The starting design is a 124-residue nanobody (VHH) that sits against a mostly helical surface of a transcriptional repressor from Sphingobacterium. All complexes described here are modeled, and the binding outcomes are predicted from them rather than measured.

Target sequence: MYERIISAMQEKGIIISQKRIWIVEAICRAGNVCDVEEFWLSLRKRHPISWATTYNTLRVLHDYGILEKEVSGSKSIAYYVNDEAKD

Starting nanobody: QVKLEESGGGSVQTGGSLRLTCAASGRTSSIDAMGWFRQAPGKEREFVSGIELEYGFTGYADSVKGRFTISRDNAKNTVDLQMNSLKPEDTAIYYCAAIVFSSDRRTGDIDYYWGQGTQVTVSS

Co-folded model of the target and the binder:
């Protein structure tokens, strides 16, 4: 999953920084990002990554089709890896 | 291109409440999120809370979660920080921030615009 996400980012011209690598690794460990705040809080225990950087990266991965987004309720945004990137 | 004005700071006793307001003006349509940072004497500026303006999801620093609530009014271009159960450790200058992602989101660049800051003092 990790290598396919990185390859998709490269194909789409998404800049691959160390912070974005850490975020992609965290996506792979979690499987789904069910709550952006909880994802960020868990991620920052491992790495010094801001709330803004975390959201920026999730948004760009969604905008370029690597993540799919599900919006439910007033506050719930979930991101999940689309089927093409899973393999 | 973005100007921010904070209001609502002041002095309060431990356990008290304050409500901060930040009003954005200028090129406000480009703002992706707004938030609050704080800086105590001798310390670095730290993240307190943020709110994303399209979907309204929030983030809170661990030290304030459950005590502070961020809210937005997109029609007025304002965000509020309701601060309850204040502690002396919350004493700081509070800065409003406007968060703007670059037009090419692939780069990951983030621009911050800052207010002048408003003092919050919590006495024991």
């Amino acid at each position: 999953m990790y290598e396919r996400i990185i390859s998709a980012m490269q194909e789409k011209g998404i800049i691959i920084s160390q912070k974005r690598i850490w975020i992609v690794e965290a996506i792979c460990r979690a499987g789904n990002v069910c709550d952006v705040e909880e994802f960020w809080l868990s991620l920052r225990k491992r790495h010094p990554i801001s709330w803004a950087t975390t959201y920026n990266t999730l948004r760009v991965l969604h905008d370029y089709g690597i993540l799919e987004k599900e919006v439910s309720g007033s506050k719930s945004i979930a991101y999940y890896v689309n089927d093409e990137a899973k393999d | 291109q973005v100007k921010l004005e904070e209001s609502g700071g002041g002095s309060v006793q431990t356990g008290g409440s304050l409500r901060l307001t930040c009003a954005a003006s200028g090129r406000t349509s480009s703002i992706d999120a707004m938030g609050w940072f704080r800086q105590a004497p001798g310390k670095e500026r730290e993240f307190v809370s943020g709110i994303e303006l399209e979907y309204g999801f929030t983030g809170y620093a661990d030290s304030v979660k459950g005590r502070f609530t961020i809210s937005r009014d997109n029609a007025k271009n304002t965000v509020d920080l309701q601060m309850n159960s204040l502690k002396p450790e919350d004493t700081a200058i509070y800065y409003c921030a406007a968060i703007v992602f670059s037009s090419d989101r692939r780069t990951g660049d983030i621009d911050y615009y800052w207010g002048q800051g408003t003092q919050v003092t919590v006495s024991s």

Residues are numbered sequentially along each chain, not by an antibody scheme. The binder's CDR2 lies against target Val36, Trp51, Tyr55 and Ile77, while its CDR3 stretches from target Ala52 to the loop around target Ile15. The framework also takes part: binder Phe47 rests on target Trp40 and Trp51, and binder Lys65 forms salt bridges with target Glu37 and Glu38.

Trial 1 makes the change G59D in CDR2, where the glycine only grazes target Glu37 and Trp51. Predicted affinity is much lower, and the variant cannot be placed on the target with confidence. Repulsion from Glu37 is one possible cause, and lack of room for a side chain is another.

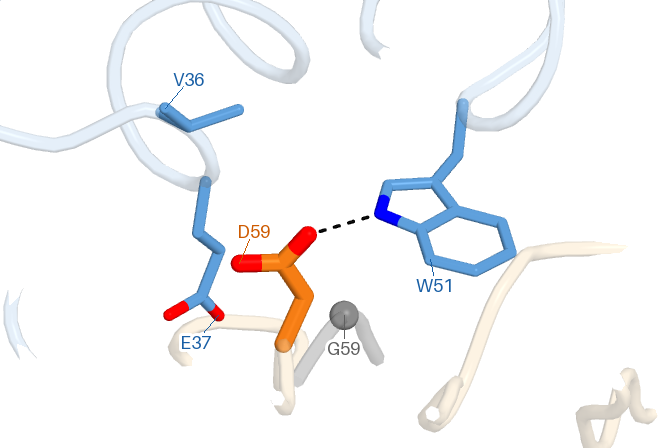
G59D is shown with the old residue in gray, the new one in orange, and target Val36, Glu37 and Trp51 in blue. Dashes in these pictures mark polar contacts in a single prediction; a bond that most other predictions lack is treated as absent in the text.

Trial 2 puts a positive charge at the same glycine with G59K. This too is a large predicted loss, with no reliable binding arrangement. Since both charges fare badly, the likelier explanation is that the site needs glycine's small size or backbone freedom.

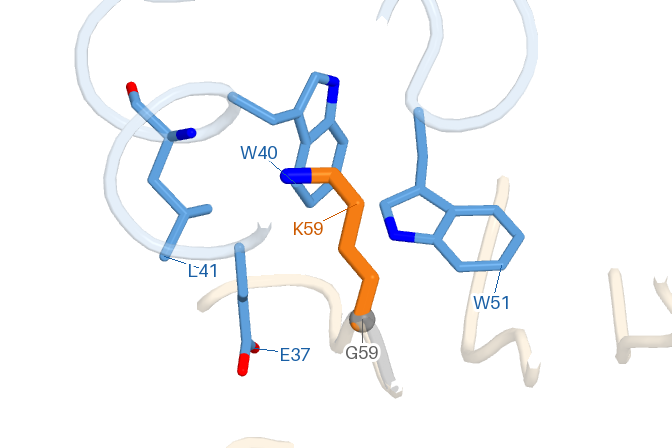
G59K is laid onto the earlier design's pose, beside target Glu37, Trp40, Leu41 and Trp51.

Trial 3, E52D, shortens a CDR2 glutamate that leans on target Tyr55. Computed binding is essentially unchanged, and the starting design stays. The aspartate keeps the contact and adds a hydrogen bond to the tyrosine, which may only repay the cost of drawing a charged group out of water.

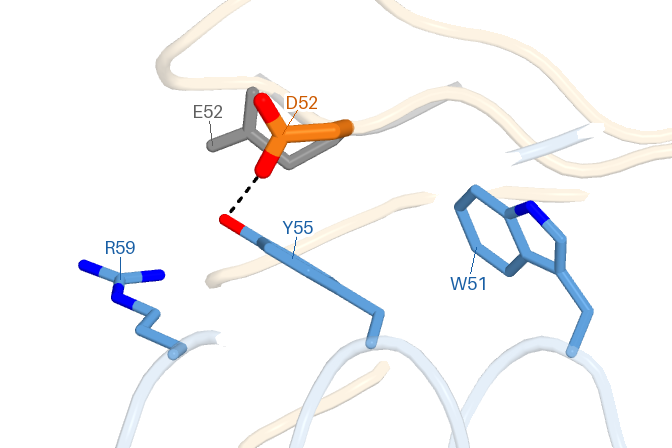
E52D is shown with target Trp51, Tyr55 and Arg59.

Trial 4 trims that glutamate to a methyl side chain with E52A. Predicted affinity is higher, making this the best design so far. The alanine still touches target Tyr55, although binder Arg106 loses a hydrogen bond to the backbone of target Lys12. Shortening the acid does little while removing it helps, which suggests that a small nonpolar group suits this spot beside the aromatic ring.

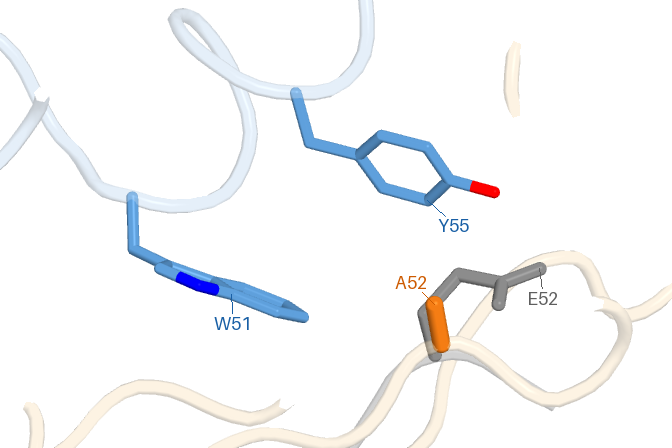
E52A is shown with target Trp51 and Tyr55.

Trial 5 combines two CDR3 changes, R105W/I110H. In the best design so far, Arg105 only brushes target Arg20 and Tyr64, and Ile110 sits against target Ala52 and Thr53. Computed binding goes down sharply, and no dependable complex emerges. The tryptophan may be too bulky, or the polar histidine may spoil a hydrophobic contact, but the two effects cannot be separated.

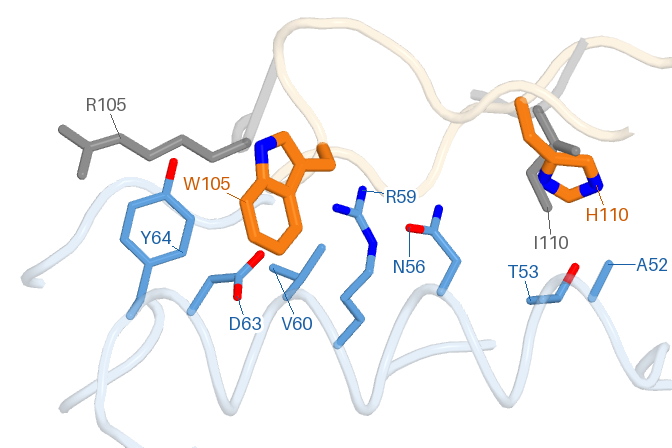
R105W/I110H is laid onto the earlier design's pose, near target Ala52, Thr53, Arg59, Asp63 and Tyr64.

Trial 6, Y55D/F57I, replaces two CDR2 aromatics. Binder Tyr55 hydrogen-bonds to target Lys69 and touches target Ile77, while binder Phe57 covers target Val36, Trp51, Tyr55 and Ile77. The result is a predicted gain, and both changes join E52A in the best design so far. Asp55 hydrogen-bonds to target Tyr55 and still touches Ile77, and Ile57 keeps the phenylalanine's partners except Trp51. Binder Glu54 gains a salt bridge to target Arg59 as binder Phe101 loses contact with it, and binder Arg106 recovers its bond to target Lys12. Better polar pairing may explain the gain, though this trial alone credits neither change.

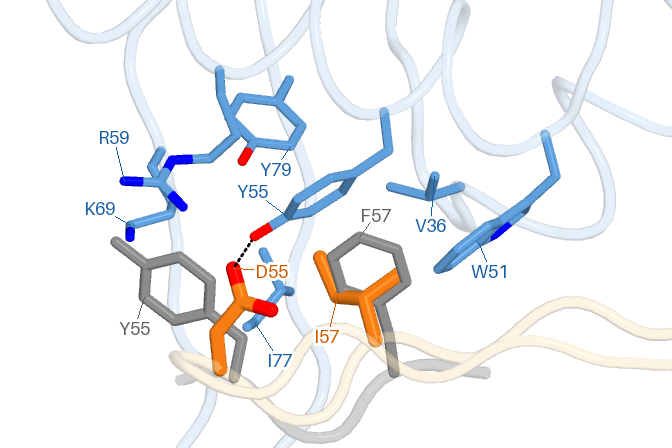
Y55D/F57I is shown with target Val36, Trp51, Tyr55, Arg59, Lys69 and Ile77.

Trial 7 is A52E/G108S. Binder Ala52 touches target Tyr55, and Gly108 in CDR3 lies just within reach of target Arg20 and Asn56. Predicted affinity is far lower. The glutamate still meets target Tyr55, but binder Asp55 gives up its packing on that ring and pairs with target Lys69. The serine merely skims Arg20. A penalty for restoring the acid would agree with trial 4, although the serine may contribute.

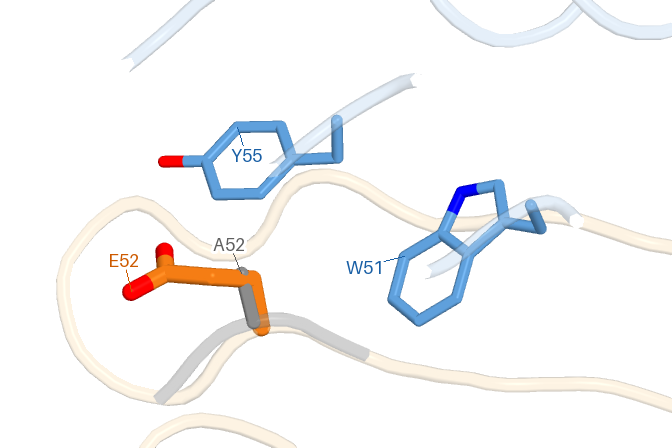
A52E is shown with target Trp51 and Tyr55.

Trial 8, A52D/I57F, changes the same alanine along with the isoleucine that rests on target Val36, Tyr55 and Ile77. A large predicted loss follows, and the variant's placement is uncertain. Asp52 and Phe57 are tolerated together in trial 3, so context seems to matter. With binder Glu54 and now Asp55 in the loop, another acid may concentrate too much negative charge.

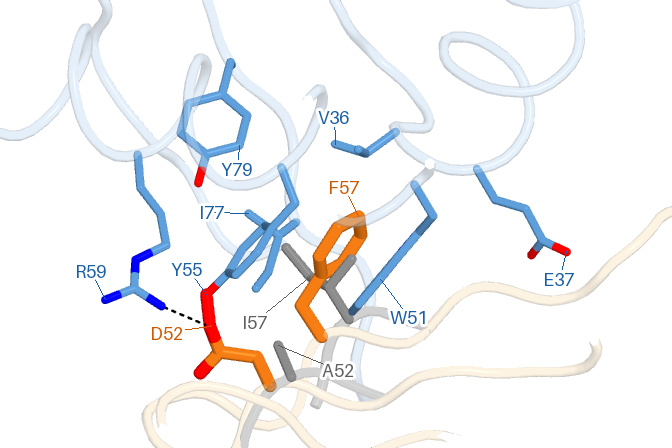
A52D/I57F is laid onto the earlier design's pose, among target Val36, Trp51, Tyr55, Arg59 and Ile77.

Trial 9 makes A52W/F101N. Both old residues touch target Tyr55, and Phe101, in CDR3, also lies against target Asn56. Computed binding goes down steeply. The tryptophan reaches target Trp51, Tyr55 and Arg59, but Asn101 finds no lasting partner, and binder Ile99 comes away from target Ala52. Lost CDR3 packing may outweigh the new contacts, or the large ring may itself push the surfaces apart.

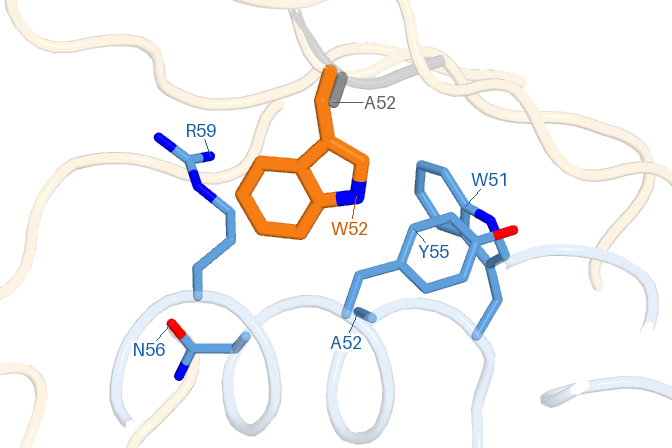
A52W is shown with target Trp51, Ala52, Tyr55, Asn56 and Arg59.

Trial 10 is D55Y/R106W. Binder Asp55 contacts target Tyr55 and Ile77. Arg106, in CDR3, hydrogen-bonds to the backbone of target Lys12, lies along target Gly13, Ile14 and Tyr64, and bonds through its own backbone to target Ile15 and Arg20. The predicted loss is large. Of that network, the tryptophan keeps only the Arg20 bond, adding one to the Gly13 backbone. The new tyrosine meets target Lys69, Val71 and Ile77, and binder Glu54 loses its salt bridge. A rigid ring probably cannot follow the target loop as arginine does, though both changes may carry a cost.

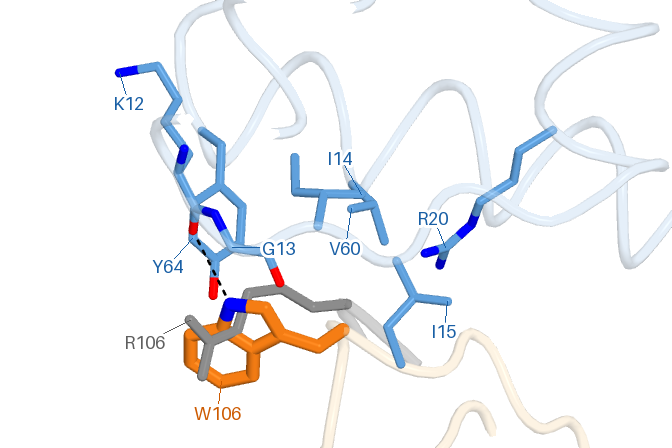
R106W is shown with target Lys12, Gly13, Ile14, Ile15, Arg20 and Tyr64.

Trial 11, D55Y/T107L, changes the same aspartate and a CDR3 threonine in faint contact with target Ile15 and Arg20. Predicted affinity is lower. The leucine settles against Ile15 and bonds through its backbone to Arg20, while the tyrosine again bonds to target Lys69. However, binder Glu54 and Arg106 lose their links to target Arg59 and Lys12, respectively, and the new contacts apparently do not compensate.

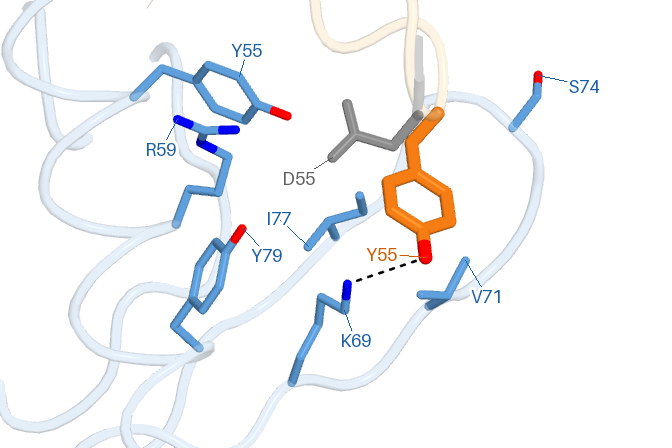
D55Y is shown with target Tyr55, Arg59, Lys69, Val71, Ser74 and Ile77.

Trial 12 puts two leucines into CDR3 with F101L/D109L. Phe101 rests on target Tyr55 and Asn56, whereas Asp109 scarcely reaches Asn56. Computed binding goes down. Leu101 retains Asn56 but not Tyr55, and Leu109 makes no consistent contact. Losing the contact between aromatic rings is a plausible cause, even though binder Arg105 and Arg106 pick up interactions with target Arg59 and Tyr64.

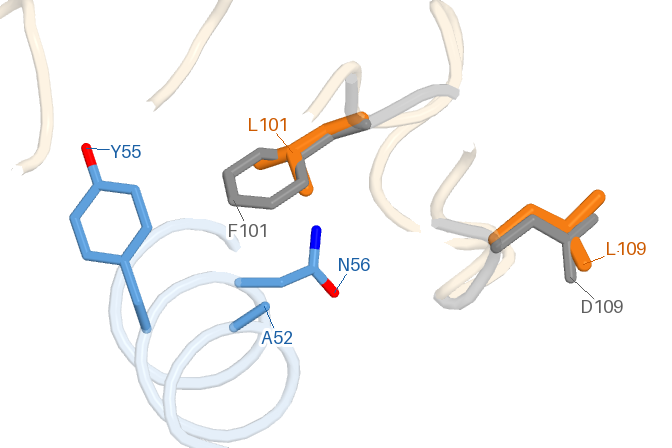
F101L/D109L is shown with target Ala52, Tyr55 and Asn56.

Trial 13 makes D55Y alone, replacing the aspartate that hydrogen-bonds to target Tyr55. The outcome is a predicted loss. As in trial 11, the tyrosine bonds to target Lys69, while binder Glu54 loses its salt bridge and binder Arg106 its bond to target Lys12. This isolates a benefit of Asp55, perhaps because the short side chain lets CDR2 sit where Glu54 can reach target Arg59. It also shows that trial 11 can be explained without blaming Leu107.

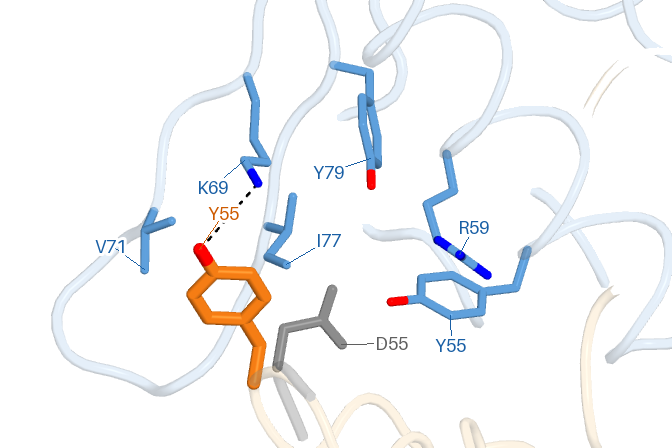
D55Y is shown with target Tyr55, Arg59, Lys69, Val71, Ile77 and Tyr79.

Trial 14 is F101L/R105K. Phe101 lies on target Tyr55 and Asn56, and Arg105 bonds through its backbone to target Arg20 while sitting near the positive charge of target Arg59. Predicted affinity is lower than for the best design so far. The lysine preserves both the bond and the unfavorable charge pairing, and adds packing against target Arg59 and Val60. The leucine again misses Tyr55, making it the likelier cause.

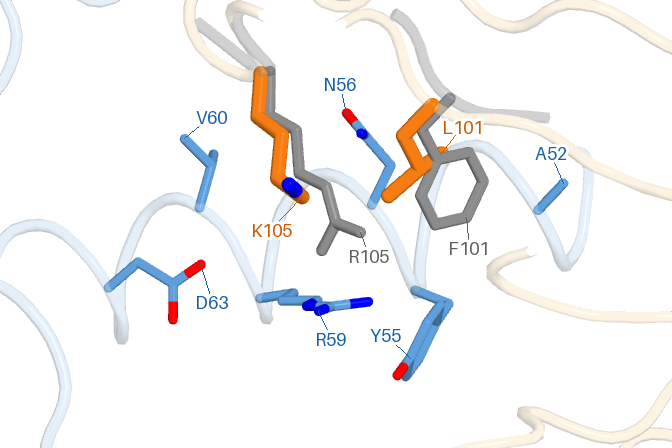
F101L/R105K is shown with target Tyr55, Asn56, Arg59, Val60 and Asp63.

Trial 15, G108H, adds a ring where the glycine grazes target Arg20 and Asn56. Computed binding holds about level, and the change is not kept. The histidine only skirts target Ile15, Ser17 and Arg20. The backbone bond to Arg20 passes from binder Arg105 to Thr107, and binder Phe101 gains contact with target Arg59. Binder Glu54 and Arg106 lose the same links as in trial 13, so those links alone do not account for the outcomes.

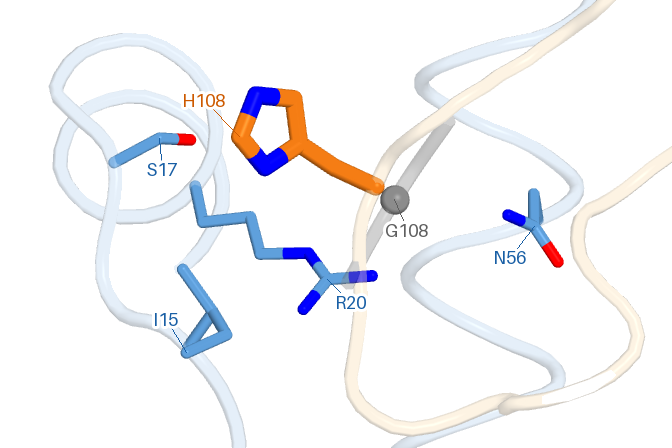
G108H is shown with target Ile15, Ser17, Arg20 and Asn56.

Trial 16, F101L/T107A, changes the phenylalanine on target Tyr55 and Asn56 and the threonine at the edge of target Ile15 and Arg20. It brings a predicted loss. The alanine stays as loosely engaged as the threonine, and binder Asp55 gains a salt bridge to target Lys69. Leu101 once more touches only Asn56. F101L is not isolated, but the same result with three different companions points to the missing ring.

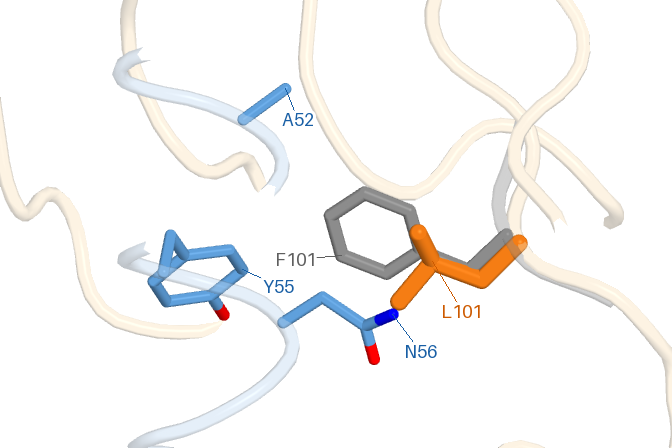
F101L is shown with target Ala52, Tyr55 and Asn56.

Trial 17, I51V, removes one carbon from a CDR2 isoleucine that hardly reaches target Trp51. Predicted affinity is about the same, so the isoleucine stays. The valine's contact is equally faint, which suggests that the extra carbon adds little to the interface.

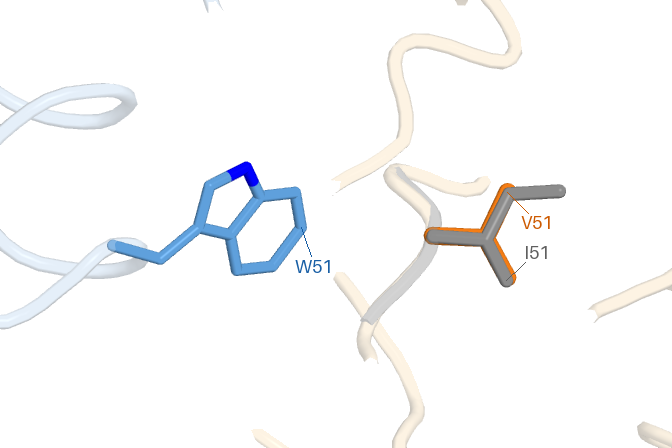
I51V is shown with target Trp51.

The best design overall is the one from trial 6, carrying E52A/Y55D/F57I. Its predicted affinity is much higher than that of the starting design, and its interface is modeled with moderate confidence.

Final nanobody: QVKLEESGGGSVQTGGSLRLTCAASGRTSSIDAMGWFRQAPGKEREFVSGIALEDGITGYADSVKGRFTISRDNAKNTVDLQMNSLKPEDTAIYYCAAIVFSSDRRTGDIDYYWGQGTQVTVSS

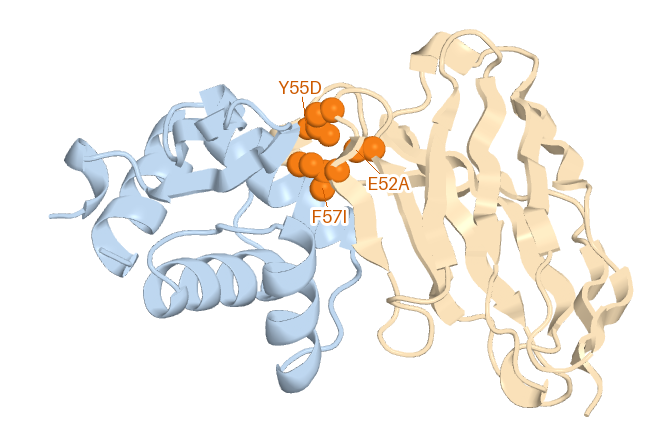
The whole final complex is shown with the target in pale blue, the binder in pale orange, and the side chains that differ from the start as orange spheres.

The predictions favor a binder that surrounds target Tyr55 with complementary side chains: a small nonpolar alanine at binder position 52, a short hydrogen-bonding aspartate at 55, a hydrophobic residue at 57 and an aromatic ring at 101. Single changes support Ala52 and Asp55. The case for Phe101 rests on repeated paired changes, and isoleucine at 57 has no separately demonstrated advantage over phenylalanine.

Around this center, the favored design keeps a long, flexible Arg106 along the target loop from Gly13 to Ile15, and an acidic Glu54 near target Arg59. Binder Ile99 and Ile110 supply hydrophobic cover at target Ala52. In the framework, Phe47 meets target Trp40 and Trp51, and Lys65 pairs with target Glu37 and Glu38, although no trial tests those two binder residues.

The predictions argue against a charged side chain in place of binder Gly59, an acid at 52, tyrosine at 55 and loss of the ring at 101. Tryptophan at 52, 105 or 106 and histidine at 110 also call for caution, since each appears in a pair with a large predicted loss. Valine at binder position 51 and histidine at 108 are tolerated but bring no predicted gain.